The target was a transposase IS200-like domain-containing protein from Clostridiaceae: MPRIARQKTNDAIFHVMARSISEVDLFKDNQDKACYLDLVKKYQKTYEFRVYGYCLMDNHLHLIIDANGADISRIMHSINFSYAQYFNHRHKRHGHLF

The starting design was a 63-residue minibinder: DRAERIIEILIEAAEEMVKDAKKQIKNGGKKPPIGFKIDLNDEEDKEKAKKFLDKIIKEIEEQ

Backbone model:
Amino acid sequence: MPRIARQKTNDAIFHVMARSISEVDLFKDNQDKACYLDLVKKYQKTYEFRVYGYCLMDNHLHLIIDANGADISRIMHSINFSYAQYFNHRHKRHGHLF
Amino acid sequence: DRAERIIEILIEAAEEMVKDAKKQIKNGGKKPPIGFKIDLNDEEDKEKAKKFLDKIIKEIEEQ
């Protein structure tokens, strides 16, 4: 998805999409969705990026992020890795989620 | 202009998100939570973007 990862210092705004492996549901209930958004908020404090929009589908998600000079790949890795650990622990699952 | 670029990206992404969400609902999936946060300095630009996005969100909620 070529237009998802743009890395610029001052005006790098990205439309990011992340998909689950093998079309596994990313969010089984509202608690999972809340956890994902809480993790986004947590890392927003760490990297100081801004979120302009989100859409949490069943097996993928959209984010619109102003990276504010940070590395978009690092931001997304932090969020998605943390969420995968939470999801796997909560739902007694192993392996990659994304 | 940075504000114009942000508005353009928001509009393009919002249209893609709505299309994707409508497809998911039509295929029997759940209505996805969707939200937008406008962080623009010009109140006129902010209001324009907000008006468009509210219309988009309403279309999904009425599915």

The site centred on the target's β-sheet. The binder's first helix lay across target I13, Y52 and I64 and reached a more polar patch at target D58, H60 and H62. A short binder strand paired with the sheet's edge through backbone hydrogen bonds to target Y52, Y54 and L56.

All structures and effects on binding described here came from computational prediction, not from experiments. Each step changed the binder and was compared with the reference, the best design up to that point.

## Step 1: K37S

K37S was predicted to be neutral and was not kept. Serine preserved the strand's backbone hydrogen bond to target Y52 but lost lysine's packing against that residue, suggesting that the packing contributed little.

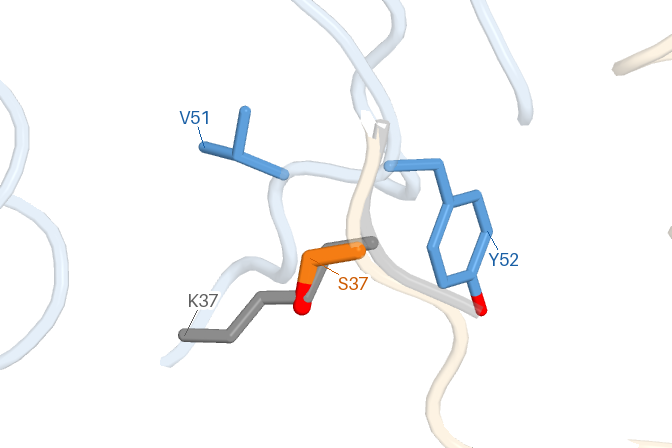
K37S near target V51 and Y52, with the old side chain gray, the new one orange and target residues blue. Only one of the repeated predictions is pictured each time, with dashes for its possible hydrogen bonds; the discussion ignores those that don't recur across predictions.

## Step 2: F36Q

F36Q was predicted to be deleterious and was dropped. Phenylalanine had reached from the binder strand to target G53 and I64. A polar amide probably suited that nonpolar surface poorly, although the variant could not be placed reliably on the target.

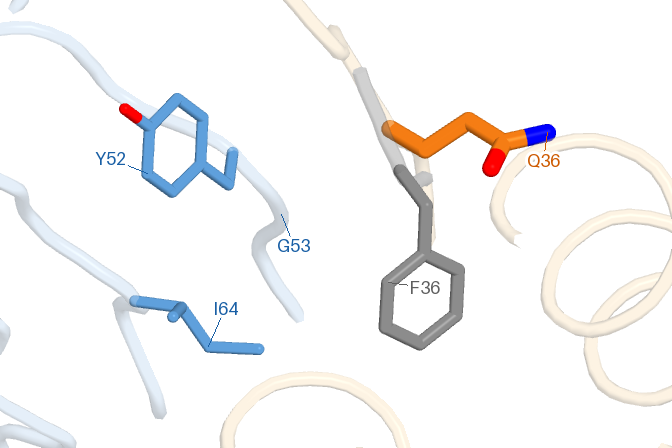
F36Q with target Y52, G53 and I64.

## Step 3: L10I + M17T

The prediction for L10I + M17T was neutral, so the reference stood. In the first helix, isoleucine retained target Y52 but lost I64. Threonine gave up methionine's reach to target Y54 and I64, stayed against C55 and H62, and hydrogen-bonded to H15. That polar contact may have offset the lost packing.

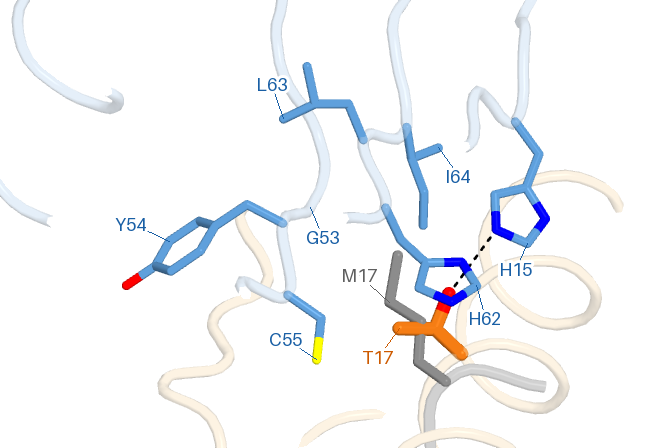
M17T among target H15, Y54, C55, H62 and I64.

## Step 4: A13K + Q24G + P32V

Together, A13K + Q24G + P32V were predicted to be strongly deleterious and were discarded. Binder A13 had touched target H15 and I64, binder Q24 had hydrogen-bonded to target D58, and binder P32 had rested against target C55 and M57. Glycine could not supply glutamine's side-chain bonds, but with simultaneous changes and no dependable model of the complex, the cause remained open.

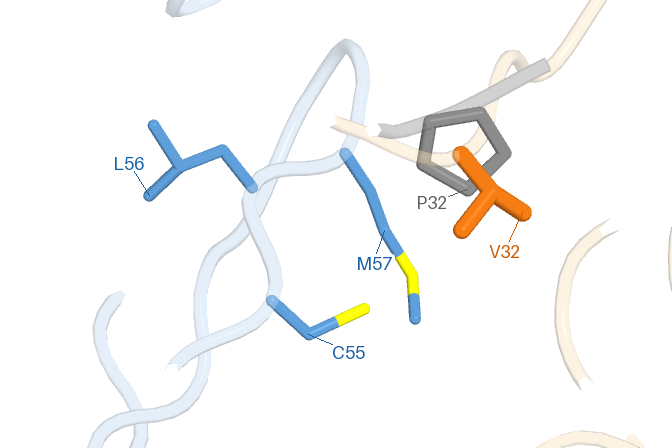
P32V beside target C55, L56 and M57.

## Step 5: P33V

P33V was predicted to be beneficial and entered the reference. Valine kept the contact with target K33 and the backbone hydrogen bond to target L56, while losing proline's packing against L56. The contacts did not explain the gain; valine's greater preference for β-strands may have been responsible.

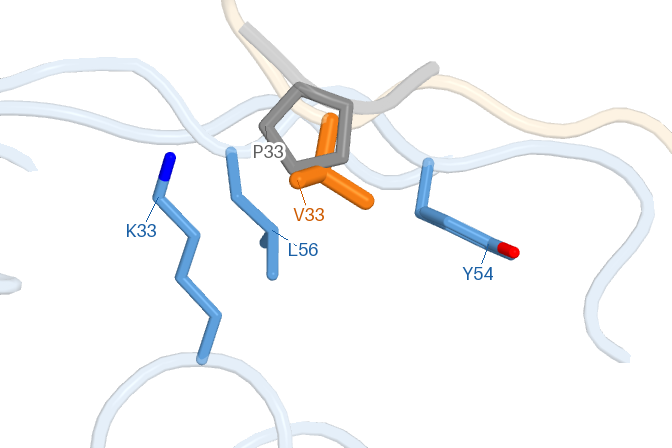
Binder P33V with target K33, Y54 and L56.

## Step 6: L10I + K30R + D45I

Predicted to be beneficial, L10I + K30R + D45I was carried forward. In the binder loop, arginine retained lysine's contacts with target D58, added salt bridges to target D25 and D58, and hydrogen-bonded to the backbone of target F27. Binder I10 touched target Y52 and I64 as leucine had, and position 45, in the second helix, had no lasting target contact either way. Arginine's fit to the acidic patch was a plausible explanation, though it was not tested alone.

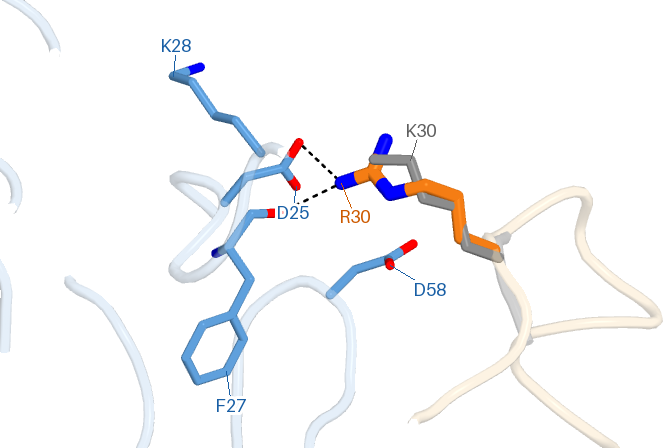
K30R with target D25, F27, K28 and D58.

## Step 7: K37R

K37R was predicted to be neutral, and lysine stayed. Both positively charged residues engaged target Y52 only through the backbone, which the swap left intact.

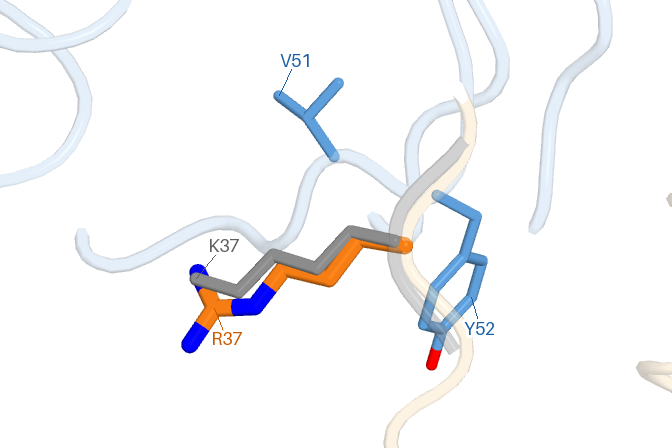
K37R beside target V51 and Y52.

## Step 8: Q24W + G35V + K37L

The combination Q24W + G35V + K37L was predicted to be deleterious and was rejected. Tryptophan spread over target M57 through H60 but lost glutamine's hydrogen bonds to D58, and binder R30 lost its backbone bond there too. On the strand, valine gained contact with target Y54, and leucine with target V51 and Y52. The added packing may have failed to repay the lost polar bonds.

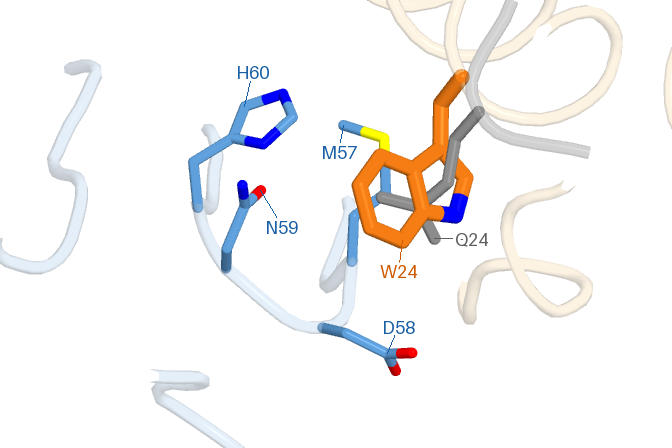
Q24W with target M57, D58, N59 and H60.

## Step 9: V33I

V33I came out neutral in the prediction and was not adopted. Isoleucine, also β-branched, reproduced valine's contact with target K33 and backbone bond to target L56. Its extra carbon found no new partner.

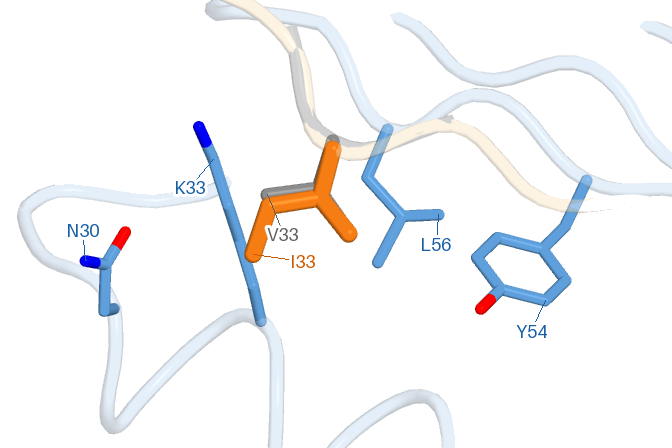
Binder V33I near target N30, K33, Y54 and L56.

## Step 10: I9K

I9K was predicted to be neutral, leaving the reference unchanged. This helix position still leaned against target I13, presumably because lysine's hydrocarbon stem could stand in for isoleucine.

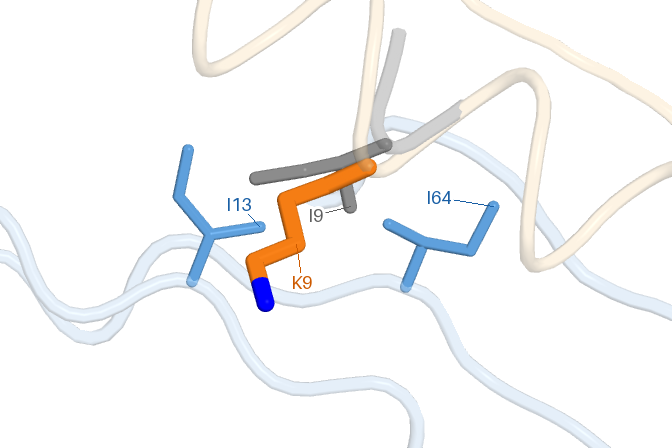
I9K with target I13 and I64.

## Step 11: D20H + Q24A + G35S

A deleterious effect was predicted for D20H + Q24A + G35S, which was set aside. Binder D20 had hydrogen-bonded to target H60 and H62, whereas histidine kept only the bond to H62. Alanine lost target D58 and merely grazed M57. Serine added contact with target Y54, while binder F36 lost target G53. The thinner polar network at the helix end was a likely cause, though not an isolated one.

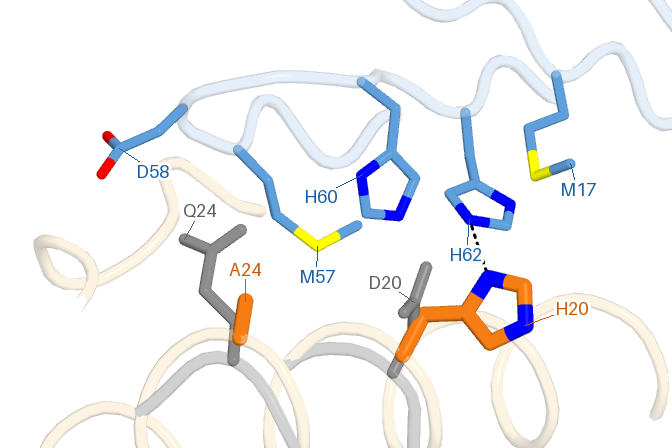
D20H and Q24A with target M57, D58, H60 and H62.

## Step 12: G35V + K37W

G35V + K37W was predicted to be deleterious and went no further. The strand's backbone bonds survived, valine met target Y54, and tryptophan covered target V51, G53 and Y54. Binder F36, however, lost target G53. The added bulk may have crowded the paired strands.

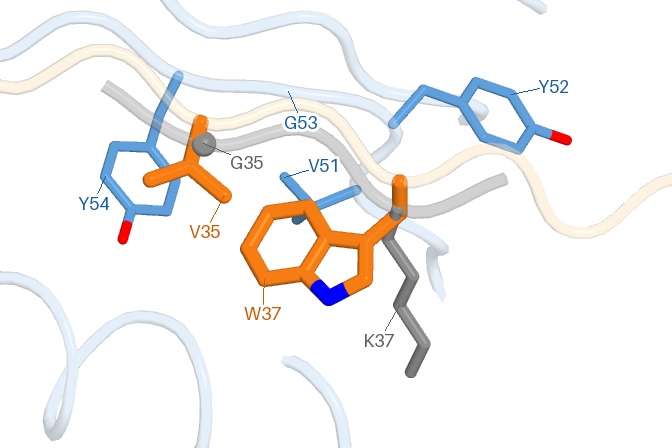
G35V and K37W along target V51, Y52, G53 and Y54.

## Step 13: G35V

On its own, G35V was predicted to be neutral, and glycine remained. Valine again touched target Y54, and binder F36 again lost target G53. That loss therefore seemed tolerable, and the penalty in step 12 pointed to tryptophan, alone or combined with valine.

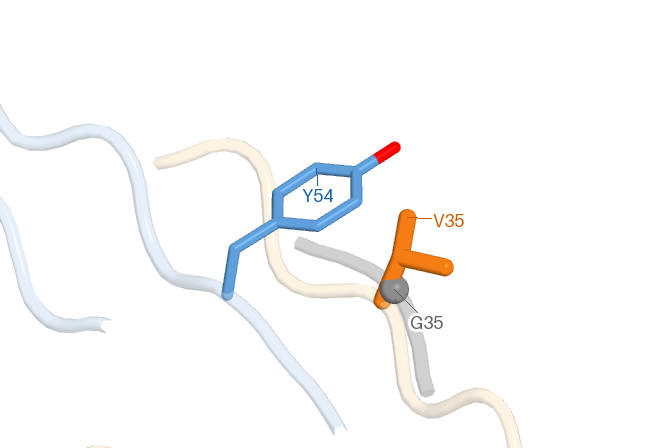
G35V beside target Y54.

## Step 14: A13R

A13R was predicted to be neutral and was not retained. Arginine lay against target H15 and I64 as alanine had, while binder I10 lost target I64. Tolerance of a long, charged residue here made A13K a less likely sole cause of the result in step 4.

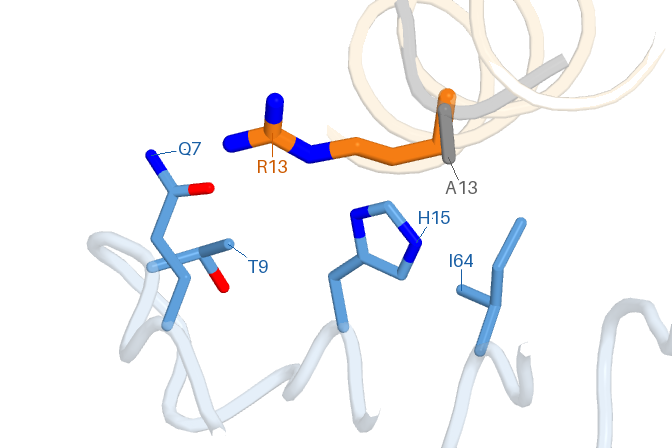
A13R with target Q7, T9, H15 and I64.

## Step 15: A13G + P32V

For A13G + P32V the predicted effect was neutral, so neither was kept. Glycine only brushed target H15 and I64, while valine took over proline's contacts with target C55 and M57. Suspicion for step 4 thus shifted toward Q24G, although the reference had changed since then.

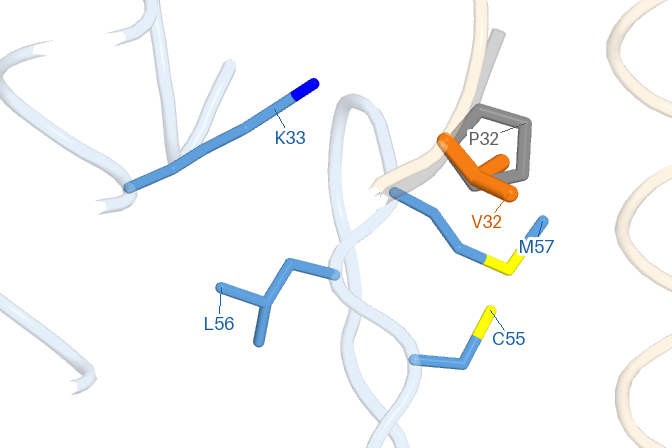
P32V near target K33, C55, L56 and M57.

## Step 16: A13V + D39P

A13V + D39P was predicted to be beneficial and gave a new reference. Valine offered target H15 and I64 more nonpolar surface than alanine. In the loop after the strand, proline traded aspartate's salt bridge with target R50 for contact with target Y52. Closer packing or a stiffer loop could have helped, and this step did not separate them.

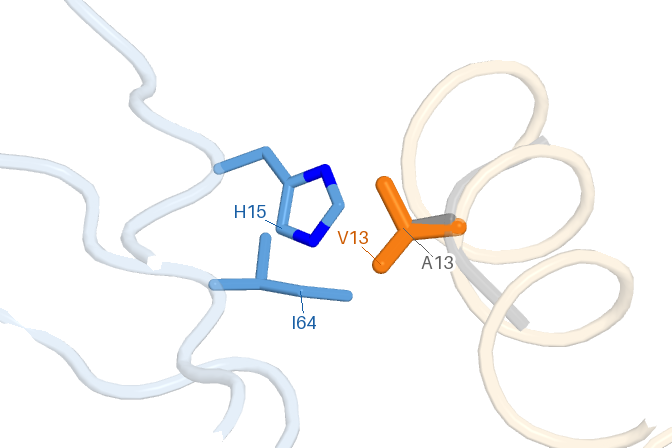
A13V with target H15 and I64.

## Step 17: R2H + R30A + G35W

R2H + R30A + G35W was predicted to be deleterious and was abandoned. At the start of the helix, histidine lost arginine's salt bridges to target D11 and D66. Alanine kept only the backbone bond to target D58, giving up the salt bridge to D25 and the bonds to the F27 and K28 backbone. Tryptophan's new contacts with target V51, G53 and Y54 apparently did not compensate, and its bulk may have carried a cost of its own.

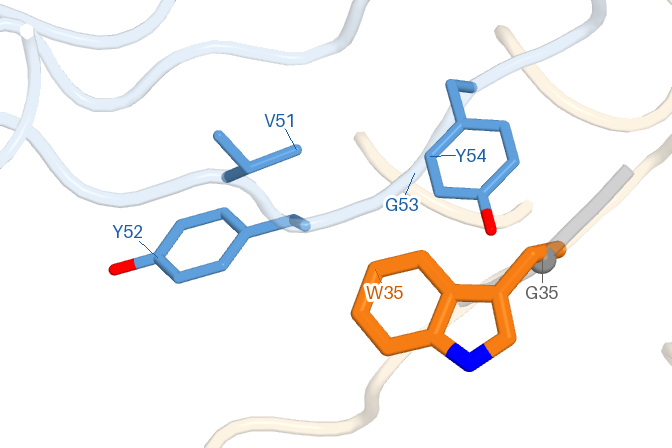
G35W along target V51, Y52, G53 and Y54.

## Step 18: L40E

The change L40E was predicted to be beneficial and was kept. Neither residue made persistent contact with the target, so direct contacts offered no explanation. Glutamate may simply have suited this binder loop better.

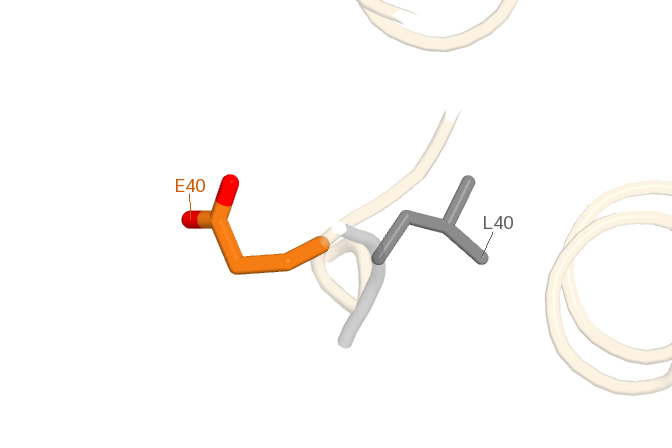
L40E, with no target residue near enough to be shown.

## Step 19: V13A + D42E

V13A + D42E was predicted to be deleterious, and the reference held. Alanine still touched target H15 and I64, and loop position 42 remained without a stable target contact. Along the helix, binder I9 and E12 lost target K8, and binder E16 exchanged its salt bridge with target R6 for a hydrogen bond to target H15. Together with step 16, this suggested that valine helped seat the helix, although neither step isolated it.

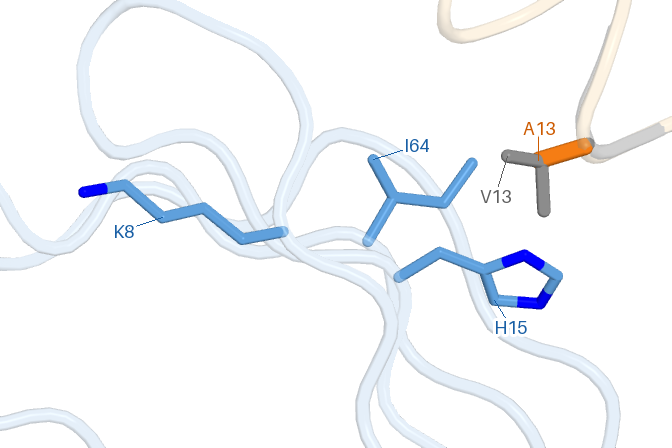
V13A with target K8, H15 and I64.

## The final design and what the target favored

The best design came from step 18: DRAERIIEIIIEVAEEMVKDAKKQIKNGGRKPVIGFKIPENDEEIKEKAKKFLDKIIKEIEEQ

It carried L10I + A13V + K30R + P33V + D39P + L40E + D45I. Together these changes were predicted to be strongly beneficial relative to the start, and the interface was modelled with confidence.

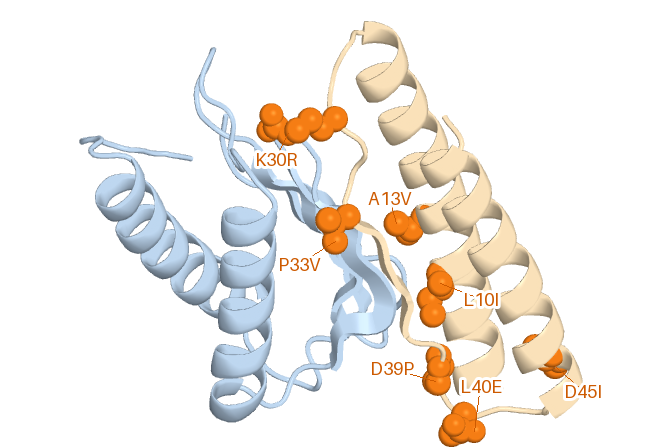
The final complex, with the target pale blue, the binder pale orange and side chains that differ from the start as orange spheres.

The predictions favored a helix with a nonpolar face, formed by binder I6, I10, V13 and M17, over target I13, H15, Y52, C55 and I64. Around it they favored specific polar partners: aspartate at binder position 20 for target H60 and H62, glutamine at 24 for target D58, arginine at 30 for target D25 and D58, and arginine at 2 for target D11 and D66. The evidence for these preferences came from contacts and combined changes.

Along the sheet's edge, the predictions favored backbone pairing through binder positions 33, 35 and 37, with valine or isoleucine rather than proline at 33. Glycine sufficed at 35, and lysine, arginine or serine served at 37. Phenylalanine was preferred to glutamine at 36, despite having no steady target contact in the final model, and the following loop did best with proline at 39 and glutamate at 40. The predictions argued against stripping away the polar partners or loading the strand with tryptophan, even where doing so added contact with the target.